Mutating an antibody Fv against a RusA family endodeoxyribonuclease

An arginine on a strand near the N-terminus marks one side of the binding site on the target, an endodeoxyribonuclease RusA family protein. The site also includes a short helical stretch and the loop that follows it. All structures and binding effects are computed with a model, and none is measured.

Target: MKIDLIIRGNPPSKSNSYKIITIYGHGSLGKTPALKKYERDFELQVPATYKNQLTAYKWCRIYLAVYFDNNRQDLDNSAKIILDCLQKNEVIKNDRAVKFLSMEKRFDKINPRVEIQIEGIDE

Starting Fv: VH: EVQLVESGGGLVKPGGSLKLSCTASGFPIDKQPISWVRQTPEKRLEWVAFISSDGSNKYYPDTVKGRFTISRDNAENTLYLQMSSLKSEDTAIYYCARVYNNPFSYWGLGTTLTVSS VL: DIQMTQSPSSLSASLGGRVTITCKASQDYGGYLAWYQHKPGKGPRLLIHYDTKLKPGIPSRFSGSGSGRDYSFSISNLEPEDVATYYCLQEFRGFSFGAGTKLELK

This is the structural model for those sequences.
Amino acid sequence: MKIDLIIRGNPPSKSNSYKIITIYGHGSLGKTPALKKYERDFELQVPATYKNQLTAYKWCRIYLAVYFDNNRQDLDNSAKIILDCLQKNEVIKNDRAVKFLSMEKRFDKINPRVEIQIEGIDE
Amino acid sequence: EVQLVESGGGLVKPGGSLKLSCTASGFPIDKQPISWVRQTPEKRLEWVAFISSDGSNKYYPDTVKGRFTISRDNAENTLYLQMSSLKSEDTAIYYCARVYNNPFSYWGLGTTLTVSS
Amino acid sequence: DIQMTQSPSSLSASLGGRVTITCKASQDYGGYLAWYQHKPGKGPRLLIHYDTKLKPGIPSRFSGSGSGRDYSFSISNLEPEDVATYYCLQEFRGFSFGAGTKLELK
Repeated sequence: MKIDLIIRGNPPSKSNSYKIITIYGHGSLGKTPALKKYERDFELQVPATYKNQLTAYKWCRIYLAVYFDNNRQDLDNSAKIILDCLQKNEVIKNDRAVKFLSMEKRFDKINPRVEIQIEGIDE
Repeated sequence: EVQLVESGGGLVKPGGSLKLSCTASGFPIDKQPISWVRQTPEKRLEWVAFISSDGSNKYYPDTVKGRFTISRDNAENTLYLQMSSLKSEDTAIYYCARVYNNPFSYWGLGTTLTVSS
Repeated sequence: DIQMTQSPSSLSASLGGRVTITCKASQDYGGYLAWYQHKPGKGPRLLIHYDTKLKPGIPSRFSGSGSGRDYSFSISNLEPEDVATYYCLQEFRGFSFGAGTKLELK
């Protein structure tokens, strides 16, 4: 069983994903407006029929092609955000079910996005 | 070989109920999502129900929501469409099909529902 | 619900020619437009996925384009095997088919 997704938008950098906020005089991490927007836009781009398609499989294999609008961003920071969004939107069960992950950094100033391939496997 | 065989169609009065069946062979239905799609007398294709591979997610268009229920019996390799409160607009040939995110699309031969006074 | 307005309803074209079919969505949506070929006695065959992506094994003379509400599908260098009915399908919010375009050869 294979799922193909294209999620438009530029994944935010690590520095533009979290900010220090103050709670009772102590510093804590909160999400930036950029990360919150990316997460909401991600949610709006997941077809409803893609949810829970892979729950019949023990494991999954994921390939990510991440197209940034510039070449300064780190691929691994964006991969974490993308996997968290896949889990939150019930495309994958959780990141523990990911047996294989491969990732590729690309550049597209006009159409930043992530192209995602997910395959259910039972090995 | 992969086959989908629909059955259970017939003539029903408005407001009536009917249950369609779709039996798969050559593949296990618990590994793939499946849909019911209908072809109207005007030859339009309309999706009417979707069920995820494990049965946990079911989706319907607004035109049938609340009236149609899709289900599966993985042990019998069979998909069902329970239809109630039938209207004349539900007259169609009903197919079970895999039309989404699959390198091959597979349709049955269809079963005909007629809703008429 | 998203409605797909497909045109034209039928086409007649010559071998080696080029045709274009259009689909217009009732509202701007997230993409995931597919193009299907349907021949009598067979199930629909997926040609293009995600607006523009050819499925493996589909000849490059098939192409798709568009965004927002407006999408196009083209066949260049028409061959006899291209005689079929073609449908667009939006797959983002449920499934909505265009009304279909019957392609015939002159």

Numbering is sequential along each chain. Binder residues are labelled VH or VL, and unlabelled residues belong to the target. Each round is compared with the parent, the best design so far.

Round 1 introduces VH S53->N/VH N57->D/VL R93->N. VH S53 and VH N57, in CDR-H2, hydrogen-bond to the backbone of Q53 and K51 respectively, and VL R93 grazes L44. With these mutations, the binder is predicted to grip the target worse. No reliable pose emerges, so disruption of the CDR-H2 bonds is only a possible cause.

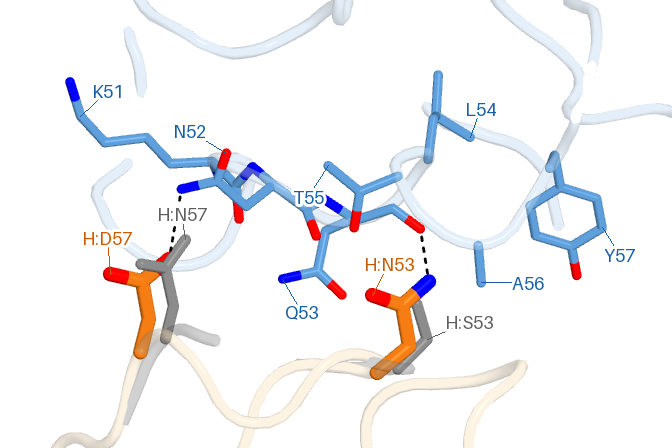
VH S53->N/VH N57->D near K51 and Q53, with old side chains gray, new ones orange and target residues blue. Throughout, dashed lines are the polar contacts of just the one model drawn; only those that persist from model to model count as bonds in the text.

Round 2 tests VH S52->N/VL Y32->W/VL G94->L. VH S52 lightly touches K51 to Q53, and VL G94 has no steady contact. VL Y32 rests on L5, P47 and Y50 and bonds to the I6 backbone. Set against the parent, the variant shows superior predicted binding and replaces it. VH N52 gains a hydrogen bond to the backbone of target N52, plausibly through its longer reach. VL W32 retains only the L5 packing, VL L94 stays free, and VH Y59 loses its bond to A48. No single mutation can be credited.

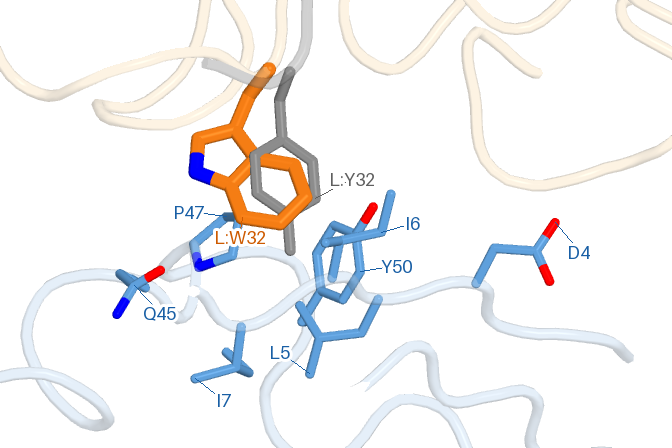
VL Y32->W near L5, I6, P47 and Y50.

Round 3 makes VH P33->S/VH D54->R/VL Y50->R. VH P33 lies against M1 and Q53, VH D54 bonds to T55, and VL Y50 packs and bonds along the strand from D4 to I6. The substitutions are neutral with respect to predicted affinity, and the parent stays. VH S33 bonds to Q53, while VH R54 bonds to the T55 backbone and lies across T55 and A56. VL R50 touches only D4. Gains on the loop may offset losses on the strand.

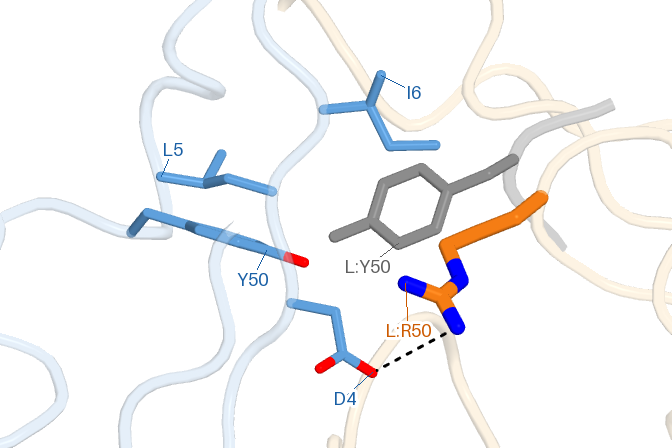
VL Y50->R beside D4, L5 and I6.

Round 4 combines VH K31->D/VH S53->P/VH N57->T. VH K31 forms a salt bridge with D122, bonds to the A56 backbone and packs against Y57. VH S53 bonds to Q53, and VH N57 now only brushes the loop. The set is predicted to reduce affinity, and the complex cannot be placed with confidence. Aspartate could repel D122, and proline lacks serine's hydroxyl.

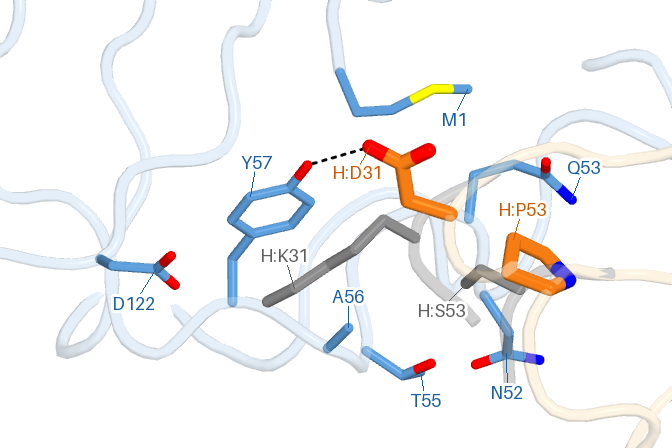
VH K31->D/VH S53->P near Q53, Y57 and D122.

Round 5 tries VH K31->D/VH N57->Q/VL W32->Y, replacing the lysine paired with D122, a marginal loop contact and the tryptophan on L5. The computed result is a loss in affinity, again with an uncertain pose. The starting design accommodates VL Y32, so the charge reversal is a likelier cause.

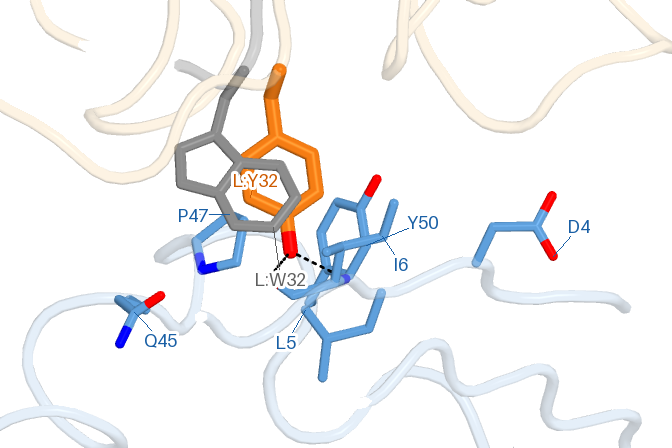
VL W32->Y near L5, I6 and P47.

Round 6 pairs VH K31->D/VH N101->S. The lysine contacts A56, Y57 and D122, whereas VH N101 only skims K2 to D4. With this pair, the modelled grip is far worse, and no dependable pose results. Repulsion from D122 fits all the aspartate variants, although none isolates it.

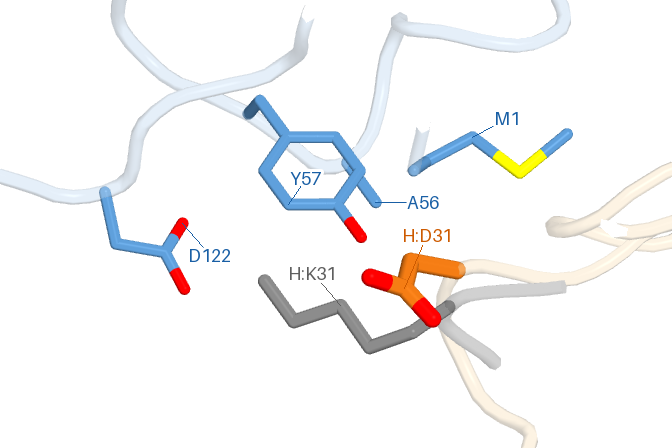
VH K31->D laid onto the parent's pose, near A56, Y57 and D122.

Round 7 examines VH K31->L/VL G30->P. Besides the lysine facing D122, this changes a glycine whose backbone bonds to R8. The variant's predicted binding is inferior to the parent's. VH L31 still packs on Y57 and bonds to it through its own backbone, but loses the A56 bond and the salt bridge. VL P30 keeps the R8 bond and touches Q45, while VL W32 gains a bond to Q45 and VL K53 pairs with E115. The decline despite these additions suggests that the lysine's charge matters.

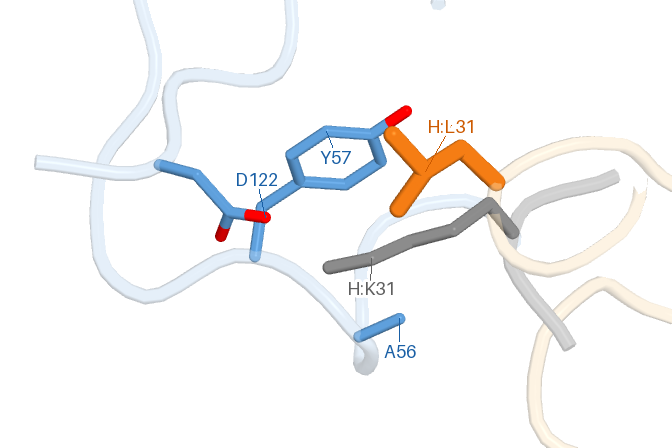
VH K31->L beside A56, Y57 and D122.

Round 8 introduces VH P33->L/VL G30->F/VL W32->F, at residues that contact M1 and Q53, R8, and L5 respectively. These substitutions sharply reduce predicted affinity. Without a trustworthy pose, the contacts cannot explain the loss.

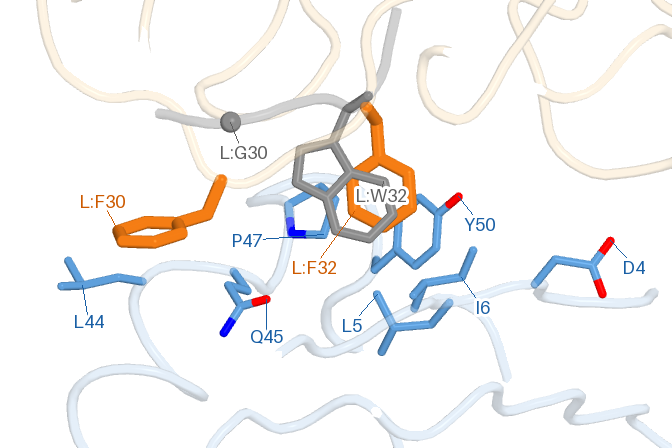
VL G30->F/VL W32->F near L5, I6 and L44.

Round 9 tests VH S53->K/VH D54->N/VL Y50->D. The old residues hydrogen-bond to Q53, T55 and the backbone of D4 and L5, in that order. Compared with the parent, the set is predicted to reduce affinity greatly, and its pose is unresolved. Aspartate at VL 50 would give up aromatic packing and put a negative charge near D4, which may be harder to tolerate than the earlier arginine.

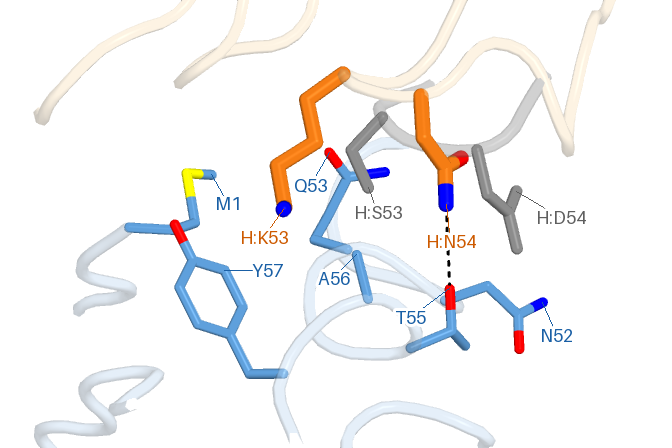
VH S53->K/VH D54->N near Q53, T55 and A56.

Round 10 makes VH K31->S/VH S56->Y/VH Y100->H. VH K31 holds D122, VH S56 grazes N52, and VH Y100 has no persistent contact. The calculation points to a large loss in affinity, with no convincing pose. Serine, like leucine and aspartate, cannot form the salt bridge, although the other mutations may contribute.

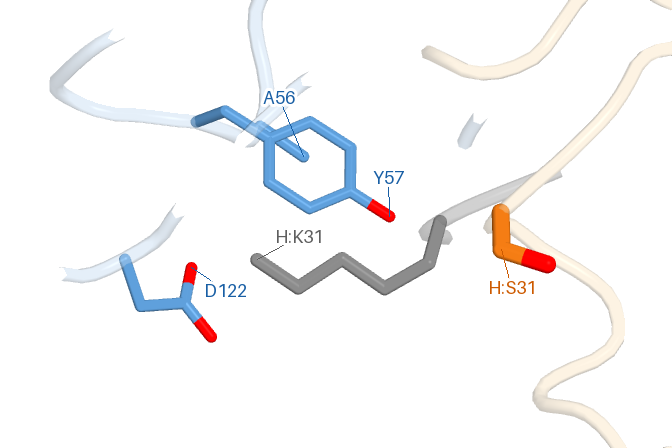
VH K31->S near A56, Y57 and D122.

Round 11 combines VH N101->S/VL G30->Y/VL F92->N. VH N101 skims K2 to D4, VL G30 bonds to R8, and VL F92 is in slight contact with P47 and A48. With these mutations, the binder is predicted to grip far better, and it becomes the parent. VL Y30 keeps the R8 bond and packs against L44, whose backbone now bonds to VL N92. VL G31 also bonds to R8, and VL W32 leaves L5 to rest on R8 and bond to the I6 backbone. VH Y59 loses its packing on A48, and VH S101 remains peripheral. The gain probably reflects VL engaging strand and helix together. Since an aromatic at VL 30 also appears in round 8, bulk there does not by itself explain either result.

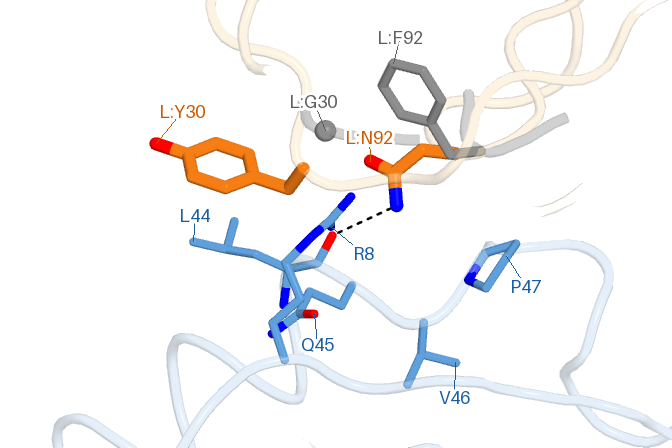
VL G30->Y/VL F92->N near R8, L44 and Q45.

Round 12 exchanges basic residues, VL K53->R/VL R93->K. VL K53 forms a salt bridge with E115, and VL R93 has no steady contact. Modelled binding is superior to the parent's, and both mutations are carried forward. VL R53 keeps the bridge despite approaching the like-charged R113, and VL K93 stays off the target. Arginine's broader charged group may suit E115, but the contacts do not clearly explain the gain.

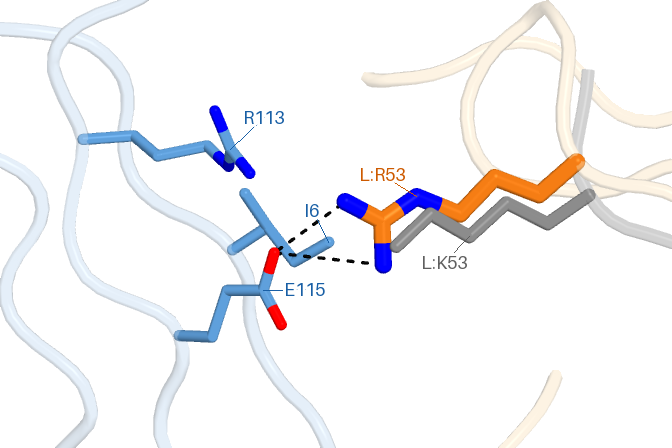
VL K53->R near R113 and E115.

Round 13 tries VH P33->R/VH F50->L/VH Y59->L. VH P33 sits on M1 and Q53, VH F50 on T49, and VH Y59 grazes A48 and T49. The substitutions reduce predicted affinity. VH R33 keeps the packing and adds a bond to the T49 backbone, and both leucines touch T49. However, VH K31 loses its Y57 packing and D122 bridge, and VH S53 its bond to Q53. The long arginine may displace these neighbors.

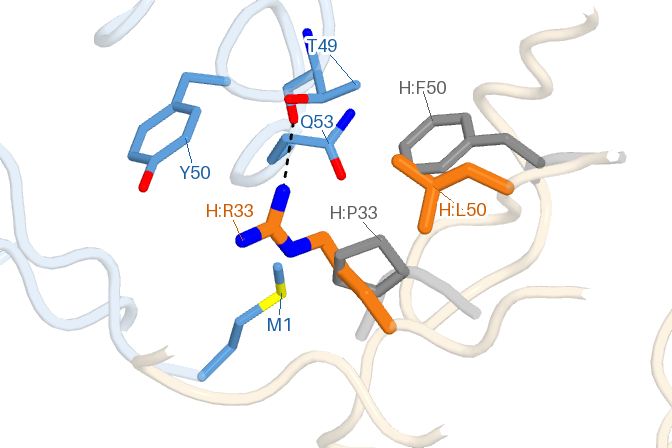
VH P33->R/VH F50->L near M1, T49 and Q53.

Round 14 examines VH P33->T/VH N57->S/VL R53->N. The proline contacts M1 and Q53, the asparagine brushes K51 and N52, and the arginine pairs with E115. The set is predicted to reduce affinity relative to the parent. VH T33 keeps its packing and bonds to Q53, VH S57 loses contact, and VH D54 and VH S101 gain contacts with A56 and D4. VL N53 merely grazes I6, so the missing salt bridge is a plausible cause.

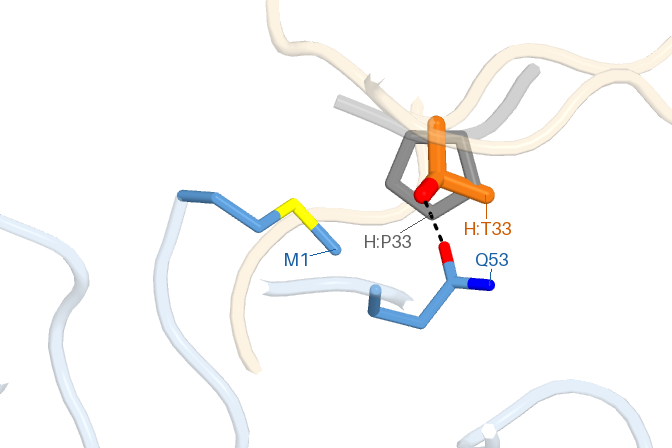
VH P33->T beside M1 and Q53.

The best design is that of round 12, with far better predicted binding than the start and a confidently modelled interface. It carries VH S52->N/VH N101->S and VL G30->Y/VL Y32->W/VL K53->R/VL F92->N/VL R93->K/VL G94->L.

Final Fv: VH: EVQLVESGGGLVKPGGSLKLSCTASGFPIDKQPISWVRQTPEKRLEWVAFINSDGSNKYYPDTVKGRFTISRDNAENTLYLQMSSLKSEDTAIYYCARVYSNPFSYWGLGTTLTVSS VL: DIQMTQSPSSLSASLGGRVTITCKASQDYYGWLAWYQHKPGKGPRLLIHYDTRLKPGIPSRFSGSGSGRDYSFSISNLEPEDVATYYCLQENKLFSFGAGTKLELK

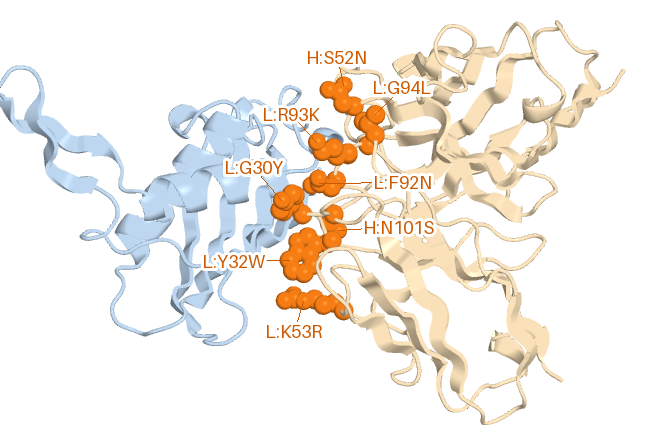
The final complex, with the target pale blue, the binder pale orange and side chains that differ from the start as orange spheres.

Because mutations change in groups, preferences at single positions are inferences. The predictions favor complementary charges: lysine at VH 31 for D122, arginine at VL 53 for E115, and the never-varied VL D51 for R8. They favor aromatics at VL 30, 32 and 50, covering L44, R8 and I6, with VH F50 and VL F95 against T49 and compact VH P33 against M1 and Q53. Short polar side chains suit the exposed backbone and loop, with VH N52, VH S53 and VH D54 bonding to N52, Q53 and T55, and VL N92 to L44. The predictions argue against removing either positive charge, placing an acid near D122 or D4, replacing VH S53, or putting a large side chain at VH 33.